# Mutating a minibinder against an NlpC/P60 family protein

The target is an NlpC/P60 family protein from Bradyrhizobium erythrophlei.

Target sequence: MRKTVCTVTLLLLASPQAQAHPHHHHRHQFLNAMASFNGDVQMDERIVSSRPSGCPHAFCGCEASLFRFGRIIPQLNLASNWRRFPHGAPAPGMAAVRSGHVMILQSQVARDIWYVHDGNSGGHVTREHPRSIAGYTIVDPGSASFALR

Starting binder: MTQEEFVRFVMSLFEDTELSEDDEETIRDLAAMLFAMREVIEREGLSPDSKKGRAFRRALKAFLGLLAELGGLPGFEEYFRRELARFQ

Folding the sequences together gives this model.
Amino acid sequence: MRKTVCTVTLLLLASPQAQAHPHHHHRHQFLNAMASFNGDVQMDERIVSSRPSGCPHAFCGCEASLFRFGRIIPQLNLASNWRRFPHGAPAPGMAAVRSGHVMILQSQVARDIWYVHDGNSGGHVTREHPRSIAGYTIVDPGSASFALR
Amino acid sequence: MTQEEFVRFVMSLFEDTELSEDDEETIRDLAAMLFAMREVIEREGLSPDSKKGRAFRRALKAFLGLLAELGGLPGFEEYFRRELARFQ
């Protein structure tokens, strides 16, 4: 039997013009399809909160601390300070860190795609959504108690 | 072609476009997911009418809609046209 990729390519020619659709709608439709691909697991984007009381304007690190540890840890308000945790392979509860951003891994959706808790994203809100971790440093905040060596 | 090569190709379609950081991350994430889905279909020999094949087609349609909105569609369609020709 021939591979199915050729047949799927024909859908490109029949696709409606997307100029009339908001890109937020396209992302939502994509994630619904991926959930079905993975056996109907819900992978939808959820806006779960806004900037927490006591967090700075750039709140991804602060939100990550609240989510992961249940409290604000001021030194972790700076996303780059998360890099000081031990590095490791991706797993639930670990953090993905890059310059200026940090998010907490919840569950693996695909090879480099994780459902994450993602503060200060999508217009200054906290989202839970699938995200690629390619290009991020993965750290284990549960293995080091003092964090800021 | 690897996943990293595919994502880099998709992002290259926006070299002259000022994308917000959120839009850039969205495109990057969806491209990686799309590639991963395609690899599963190819590896498992799934037909386009299988449950996963239909889900992939919906994901692909949504991805193309995103590219059309953000400006990357013509370059991406040229890539698919060449890939379709290779399956002749």

Nothing here is measured in a lab: every structure and every effect is a computer prediction.

## A32K, S47F, R57K and E69F

This mutant is predicted to diminish binding sharply, so the starting binder remains the parent sequence. Binder E69 normally lies against target P22, H23 and H26, hydrogen bonding to the H23 backbone. Phenylalanine cannot make that bond, but the mutant has no reliable placement, leaving the cause uncertain.

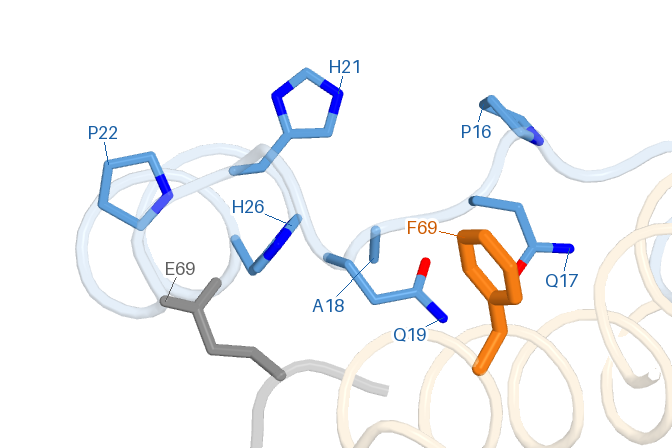
E69F on the parent's pose near target P22 and H26, with the old side chain gray, the new one orange and target residues blue. Throughout, dashed lines are the polar contacts of just the one model drawn; the text goes by what most predictions agree on, which may be fewer bonds.

## D23Q, M33I, L34V and L60M

Predicted affinity decreases, and the mutations are dropped. In the parent sequence, binder M33 nestles among target F30, L31, M34, I113 and P130, and binder L34 also meets F30. Shorter, beta-branched side chains may fill this greasy patch poorly, though the new contacts cannot be modelled confidently.

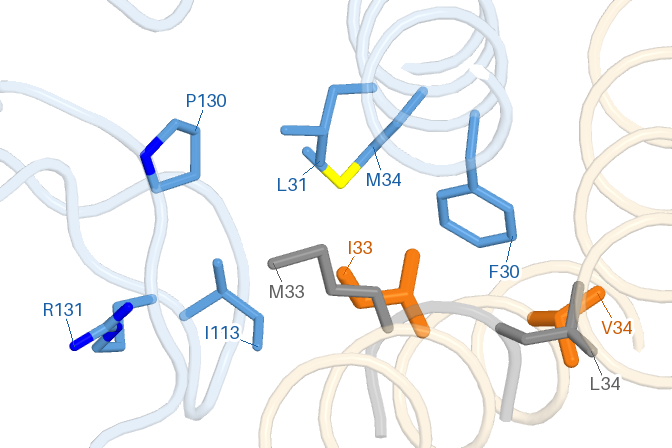
M33I and L34V beside target F30, M34 and I113.

## L46V, F63E and E77K

These mutations are expected to hurt badly and are discarded. Of the original residues, only binder F63 steadily touches the target, at F30. No trustworthy pose emerges, but putting a charge against that aromatic ring is a plausible cost.

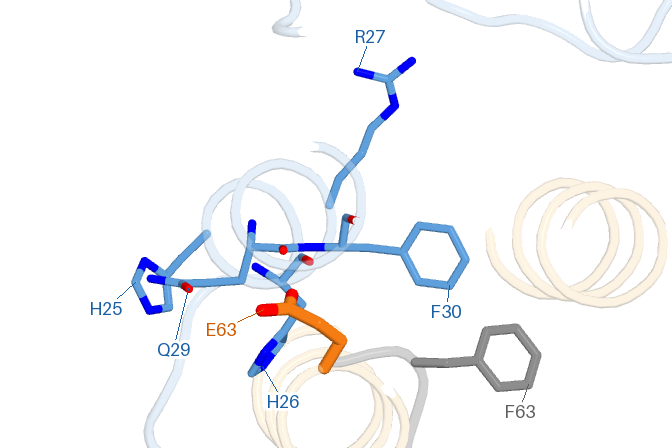
F63E on the parent's pose near target H26 and F30.

## D29Q, E39M and A68R

Predicted affinity is essentially unchanged, and the parent sequence stays. The binder shifts, and its new glutamine still rests on target R131 without the aspartate's salt bridge. That bridge may be dispensable here. Neither of the other new side chains makes steady contact.

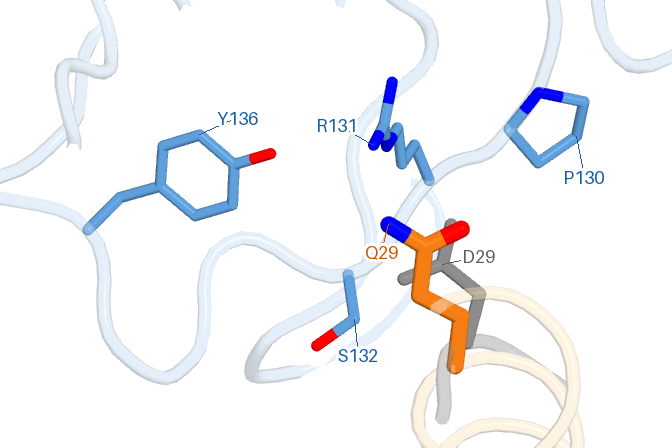
D29Q beside target R131 and S132.

## M37Y, P48S, L66I and F87Y

The combination is predicted to diminish binding and is not kept. Binder M37 ordinarily meets target M34 and F37, while binder L66 meets target H23 and H26. Reshaping either could spoil the fit, but the mutant's position is too uncertain to tell.

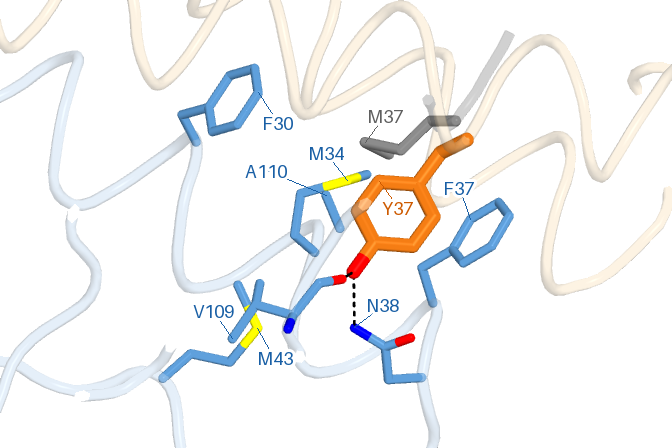
M37Y near target F30, M34 and F37.

## T26E, M33L, L34F and G65D

Predicted affinity increases greatly, and this mutant becomes the parent sequence. Where binder T26 simply leaned on target R27, the longer, negatively charged glutamate forms salt bridges with target R27 and R127.

In the shifted pose, binder L33 keeps target F30, M34 and I113 while trading L31 and P130 for R131 and S132. Binder F34 stays on target F30, and binder D65 rests against target H26 in place of glycine's backbone hydrogen bond. The charge pairing is an appealing explanation, although no mutation is tested alone.

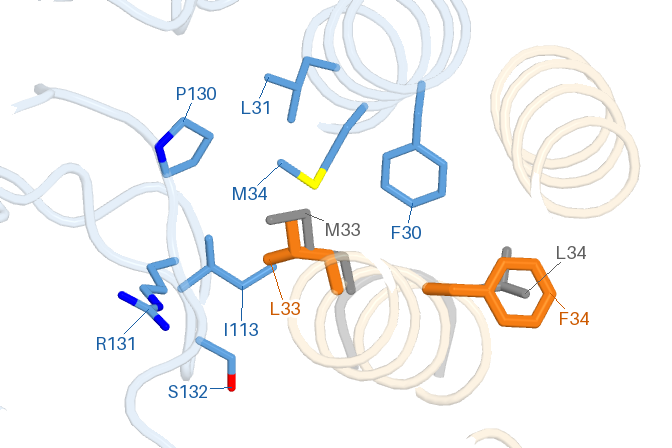
M33L and L34F near target F30, M34 and I113, with the old binder laid onto the new pose.

## F34I, F63D, E69D and L70F

A large drop in predicted affinity rules this mutant out. Binder F34 and F63 both touch target F30 in the parent sequence, and both rings are removed. Shortening binder E69 may also cost its hydrogen bond to target H26, though there is no dependable pose to check.

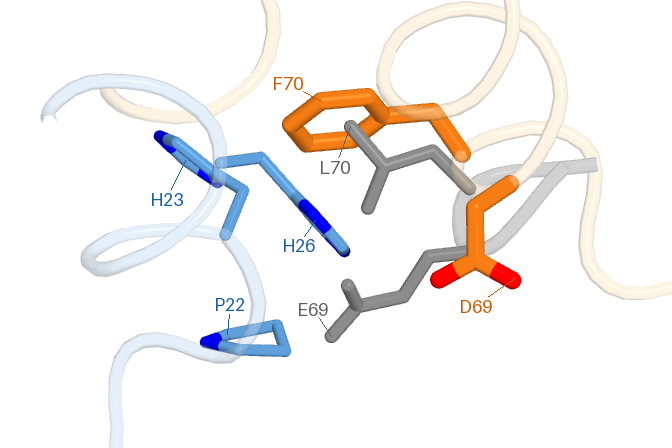
E69D and L70F on the parent's pose beside target P22, H23 and H26.

## F35Y, L70Y, L73E and R81L

This set is predicted to boost binding and is carried forward. Binder L70 only grazed target H23, whereas tyrosine settles against it, perhaps because a flat ring suits histidine. The other mutated positions have no lasting target contact. Elsewhere, binder E25 gains a salt bridge to target R98, while binder Q3 and D23 lose hydrogen bonds.

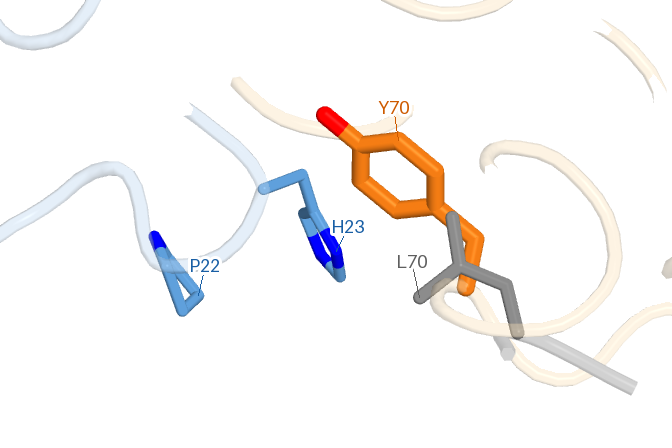
L70Y beside target P22 and H23.

## E26T, Y35F, Y70L and L81E

Predicted affinity decreases steeply, so the parent sequence stands. Binder T26 touches target R27 but cannot form glutamate's salt bridges to R27 and R127, and binder E25 loses its bridge to target R98. Since binder L70 still meets target H23, lost charge pairing seems the likelier cause.

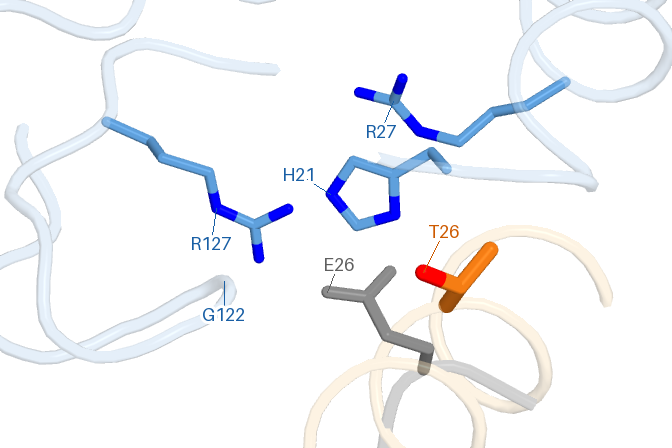
E26T near target H21, R27 and R127.

## E26Q, A36F and E69N

This mutant is expected to hurt binding severely and is set aside. Binder Q26 has glutamate's size without its charge, and the salt bridges vanish. Binder N69 loses the hydrogen bonds to target H23 and H26. The pose also moves, with binder F36 meeting target M34 and A110 where alanine met I113.

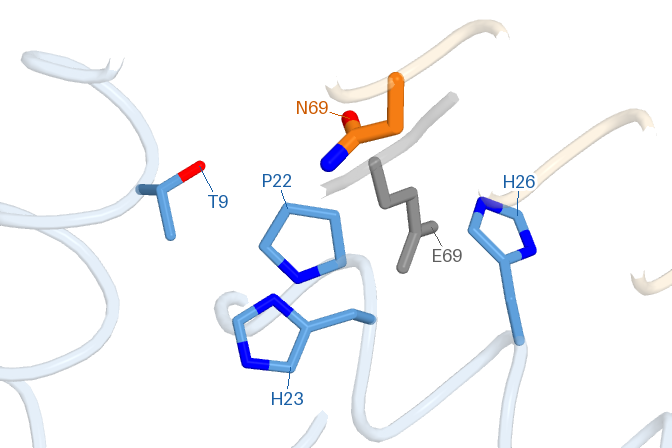
E69N near target P22, H23 and H26, with the old binder laid onto the new pose.

## E15A, R38F and I41V

These mutations are expected to help, and they join the parent sequence. Binder V41 touches target F37 as isoleucine did, and binder L46, in a loop, now reaches that ring too. The smaller valine may make room for it. Binder positions 15 and 38 lack steady target contacts, so any contribution is probably indirect.

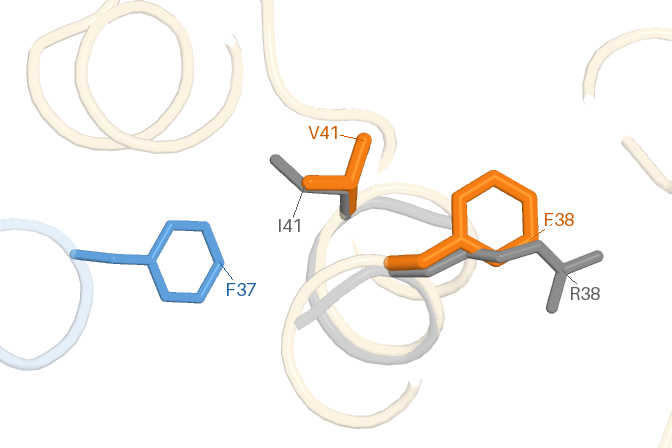
I41V and R38F with target F37.

## D22A, A32S, V41I and A59W

Predicted affinity holds about level, and the mutant is not adopted. Binder A59 touches only target F30, while tryptophan also reaches A33, M34 and F37. However, the binder shifts, separating its M37 from target F30, its V40 from target F37 and its E39 from target R111. Gains and losses may cancel.

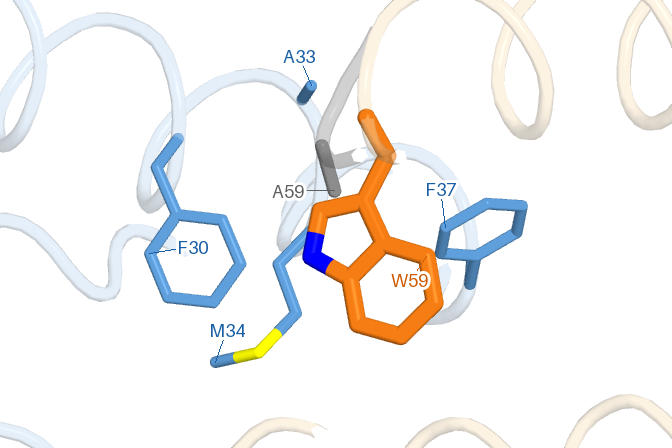
A59W among target F30, A33, M34 and F37, with the old binder laid onto the new pose.

## D29S, D49N and R58E

Together these are predicted to diminish binding greatly, and none is kept. Binder S29 loses the salt bridge and most of the contact with target R131, while binder E58 loses arginine's hydrogen bond to target S36. Because the D29Q mutant tolerated losing the bridge, reduced packing or the charge reversal may matter more.

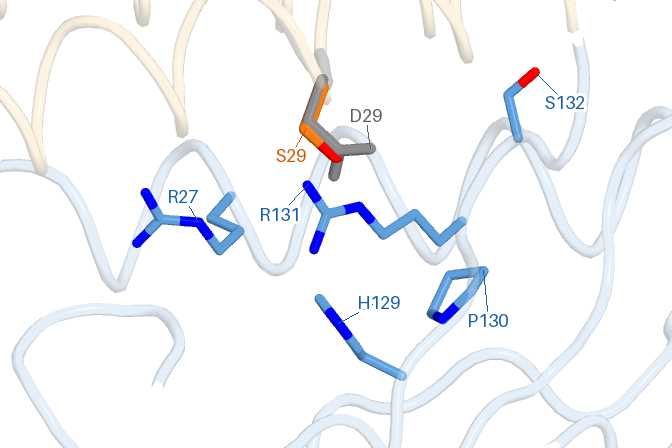
D29S near target R27 and R131.

## E25D, L30V, R43M and L66M

Here predicted affinity decreases, leaving the parent sequence in place. Binder M66 keeps target H26 and R27 but loses F30. Binder D25 and V30 retain their partners, and R43M removes a positive charge near target R111. Thinner packing around target F30 may outweigh that relief.

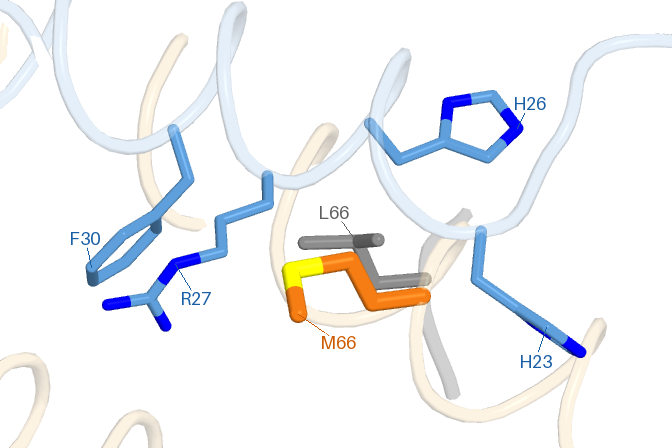
L66M beside target H26, R27 and F30.

## D22N, A36Y, M37W and A55G

The mutant is rejected after a steep fall in predicted affinity. Binder Y36 and W37 newly reach target A110 and N38, respectively, but binder G55 gives up most of alanine's contact with target S36 and F37. The pose shifts, and binder K51 loses its salt bridge to target D40. The added bulk may displace the helices.

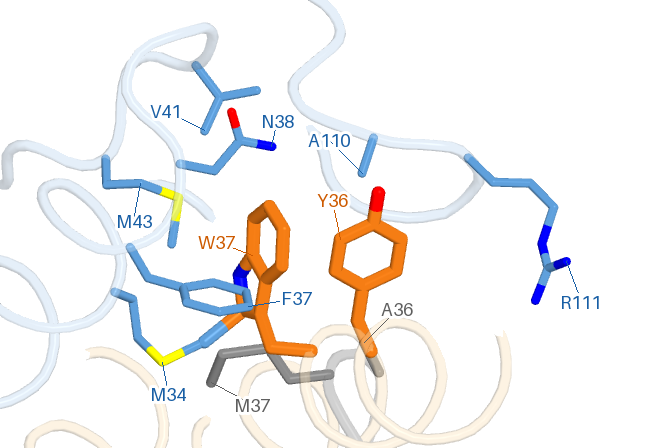
M37W and A36Y near target M34, F37, N38 and A110.

## L30Y, A36R, L66A and E69M

These mutations are expected to hurt considerably and go no further. Binder L66 covered target H26, R27 and F30, whereas alanine just brushes H26. Binder M69 stays against target H23 and H26 without glutamate's hydrogen bonds. A new bond from binder Y30 to the target R27 backbone apparently cannot compensate.

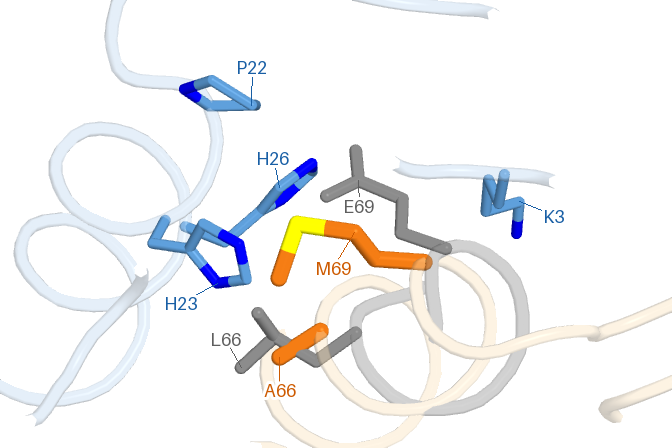
E69M and L66A near target P22, H23 and H26, with the old binder laid onto the new pose.

## E26Y, L33M, R43Q and E69M

Predicted affinity decreases sharply, and the parent sequence is retained. Binder Y26 loses the salt bridges to target R27 and R127, and binder M69 again lacks the histidine hydrogen bonds. Binder M33 keeps most of leucine's partners, which points toward the missing glutamates as the cause.

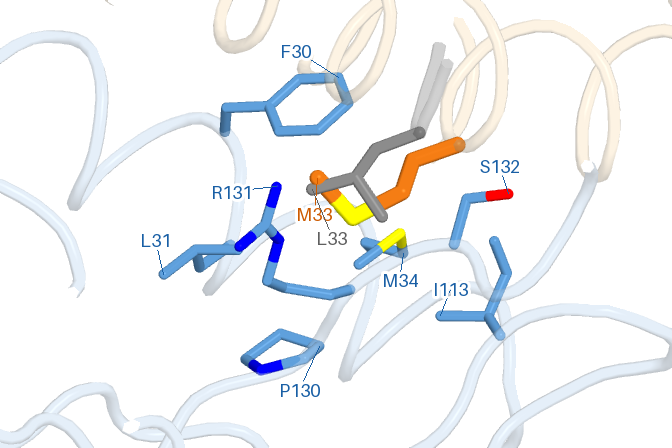
L33M among target F30, M34, I113 and P130.

## L30K, A32G, A36G and L46I

This mutant is predicted to diminish binding and is dropped. Binder K30 still touches target F30 but brings positive charge near target R27 and R127, probably repelling them. Binder G36 scarcely reaches target I113, and binder I46 loses target F37. The glycines may also loosen their helix.

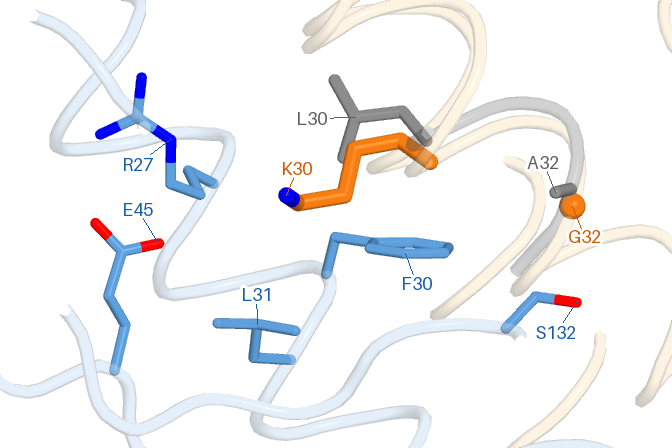
L30K and A32G near target R27, F30 and S132.

## E39K, K52R, A62D and F63L

The set is expected to hurt and is not carried forward. Binder K39 loses glutamate's salt bridge to target R111, and binder D62 places a charge against target Q29 and F30, where alanine probably sits more comfortably. Binder L63 still touches target F30, and binder R52 adds a hydrogen bond to the target F37 backbone.

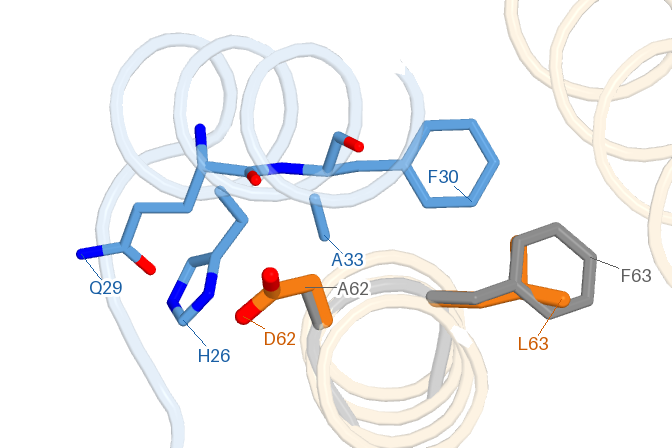
A62D and F63L near target Q29 and F30, with the old binder laid onto the new pose.

## The final sequence

The best design carries E15A, T26E, M33L, L34F, F35Y, R38F, I41V, G65D, L70Y, L73E and R81L. Its interface is confidently modelled, and its predicted affinity is far above that of the starting binder.

Final binder: MTQEEFVRFVMSLFADTELSEDDEEEIRDLAALFYAMFEVVEREGLSPDSKKGRAFRRALKAFLDLLAEYGGEPGFEEYFLRELARFQ

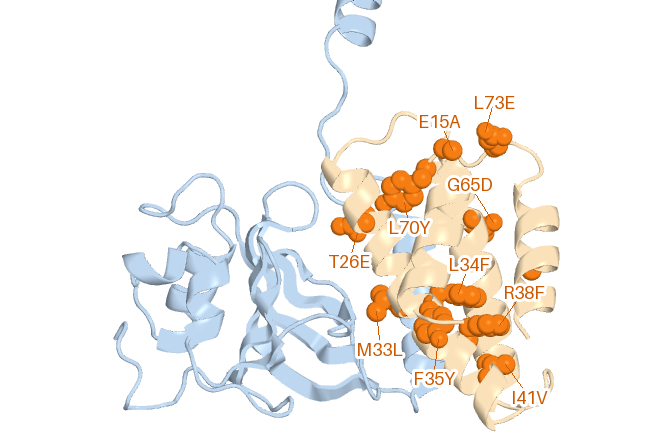
The final complex, with the target pale blue, the binder pale orange and side chains that differ from the start as orange spheres.

## What this target wants

Mutations always come in groups here, so preferences at single positions are inferences. The predictions favor a hydrophobic center on the binder's second and third helices. Binder L30, L33, F34, M37, F63 and L66 surround target F30, while binder V40, V41, A55, F56 and the loop residue L46 gather around target F37.

Around that center, they favor acidic side chains facing target arginines, especially binder E26 against target R27 and R127, supported by binder E25, D29 and E39. They also favor hydrogen bonds from binder E69 to target H23 and H26 and from binder R58 to target S36, with binder Y70 resting on target H23.

The predictions argue against replacing binder E26 or E69, since every mutant that does so fares far worse. They also disfavor acids at binder positions 62 and 63, positive charge at 30, bulky residues at 36, large aromatics at 37, and trimming the side chains at 55 and 66.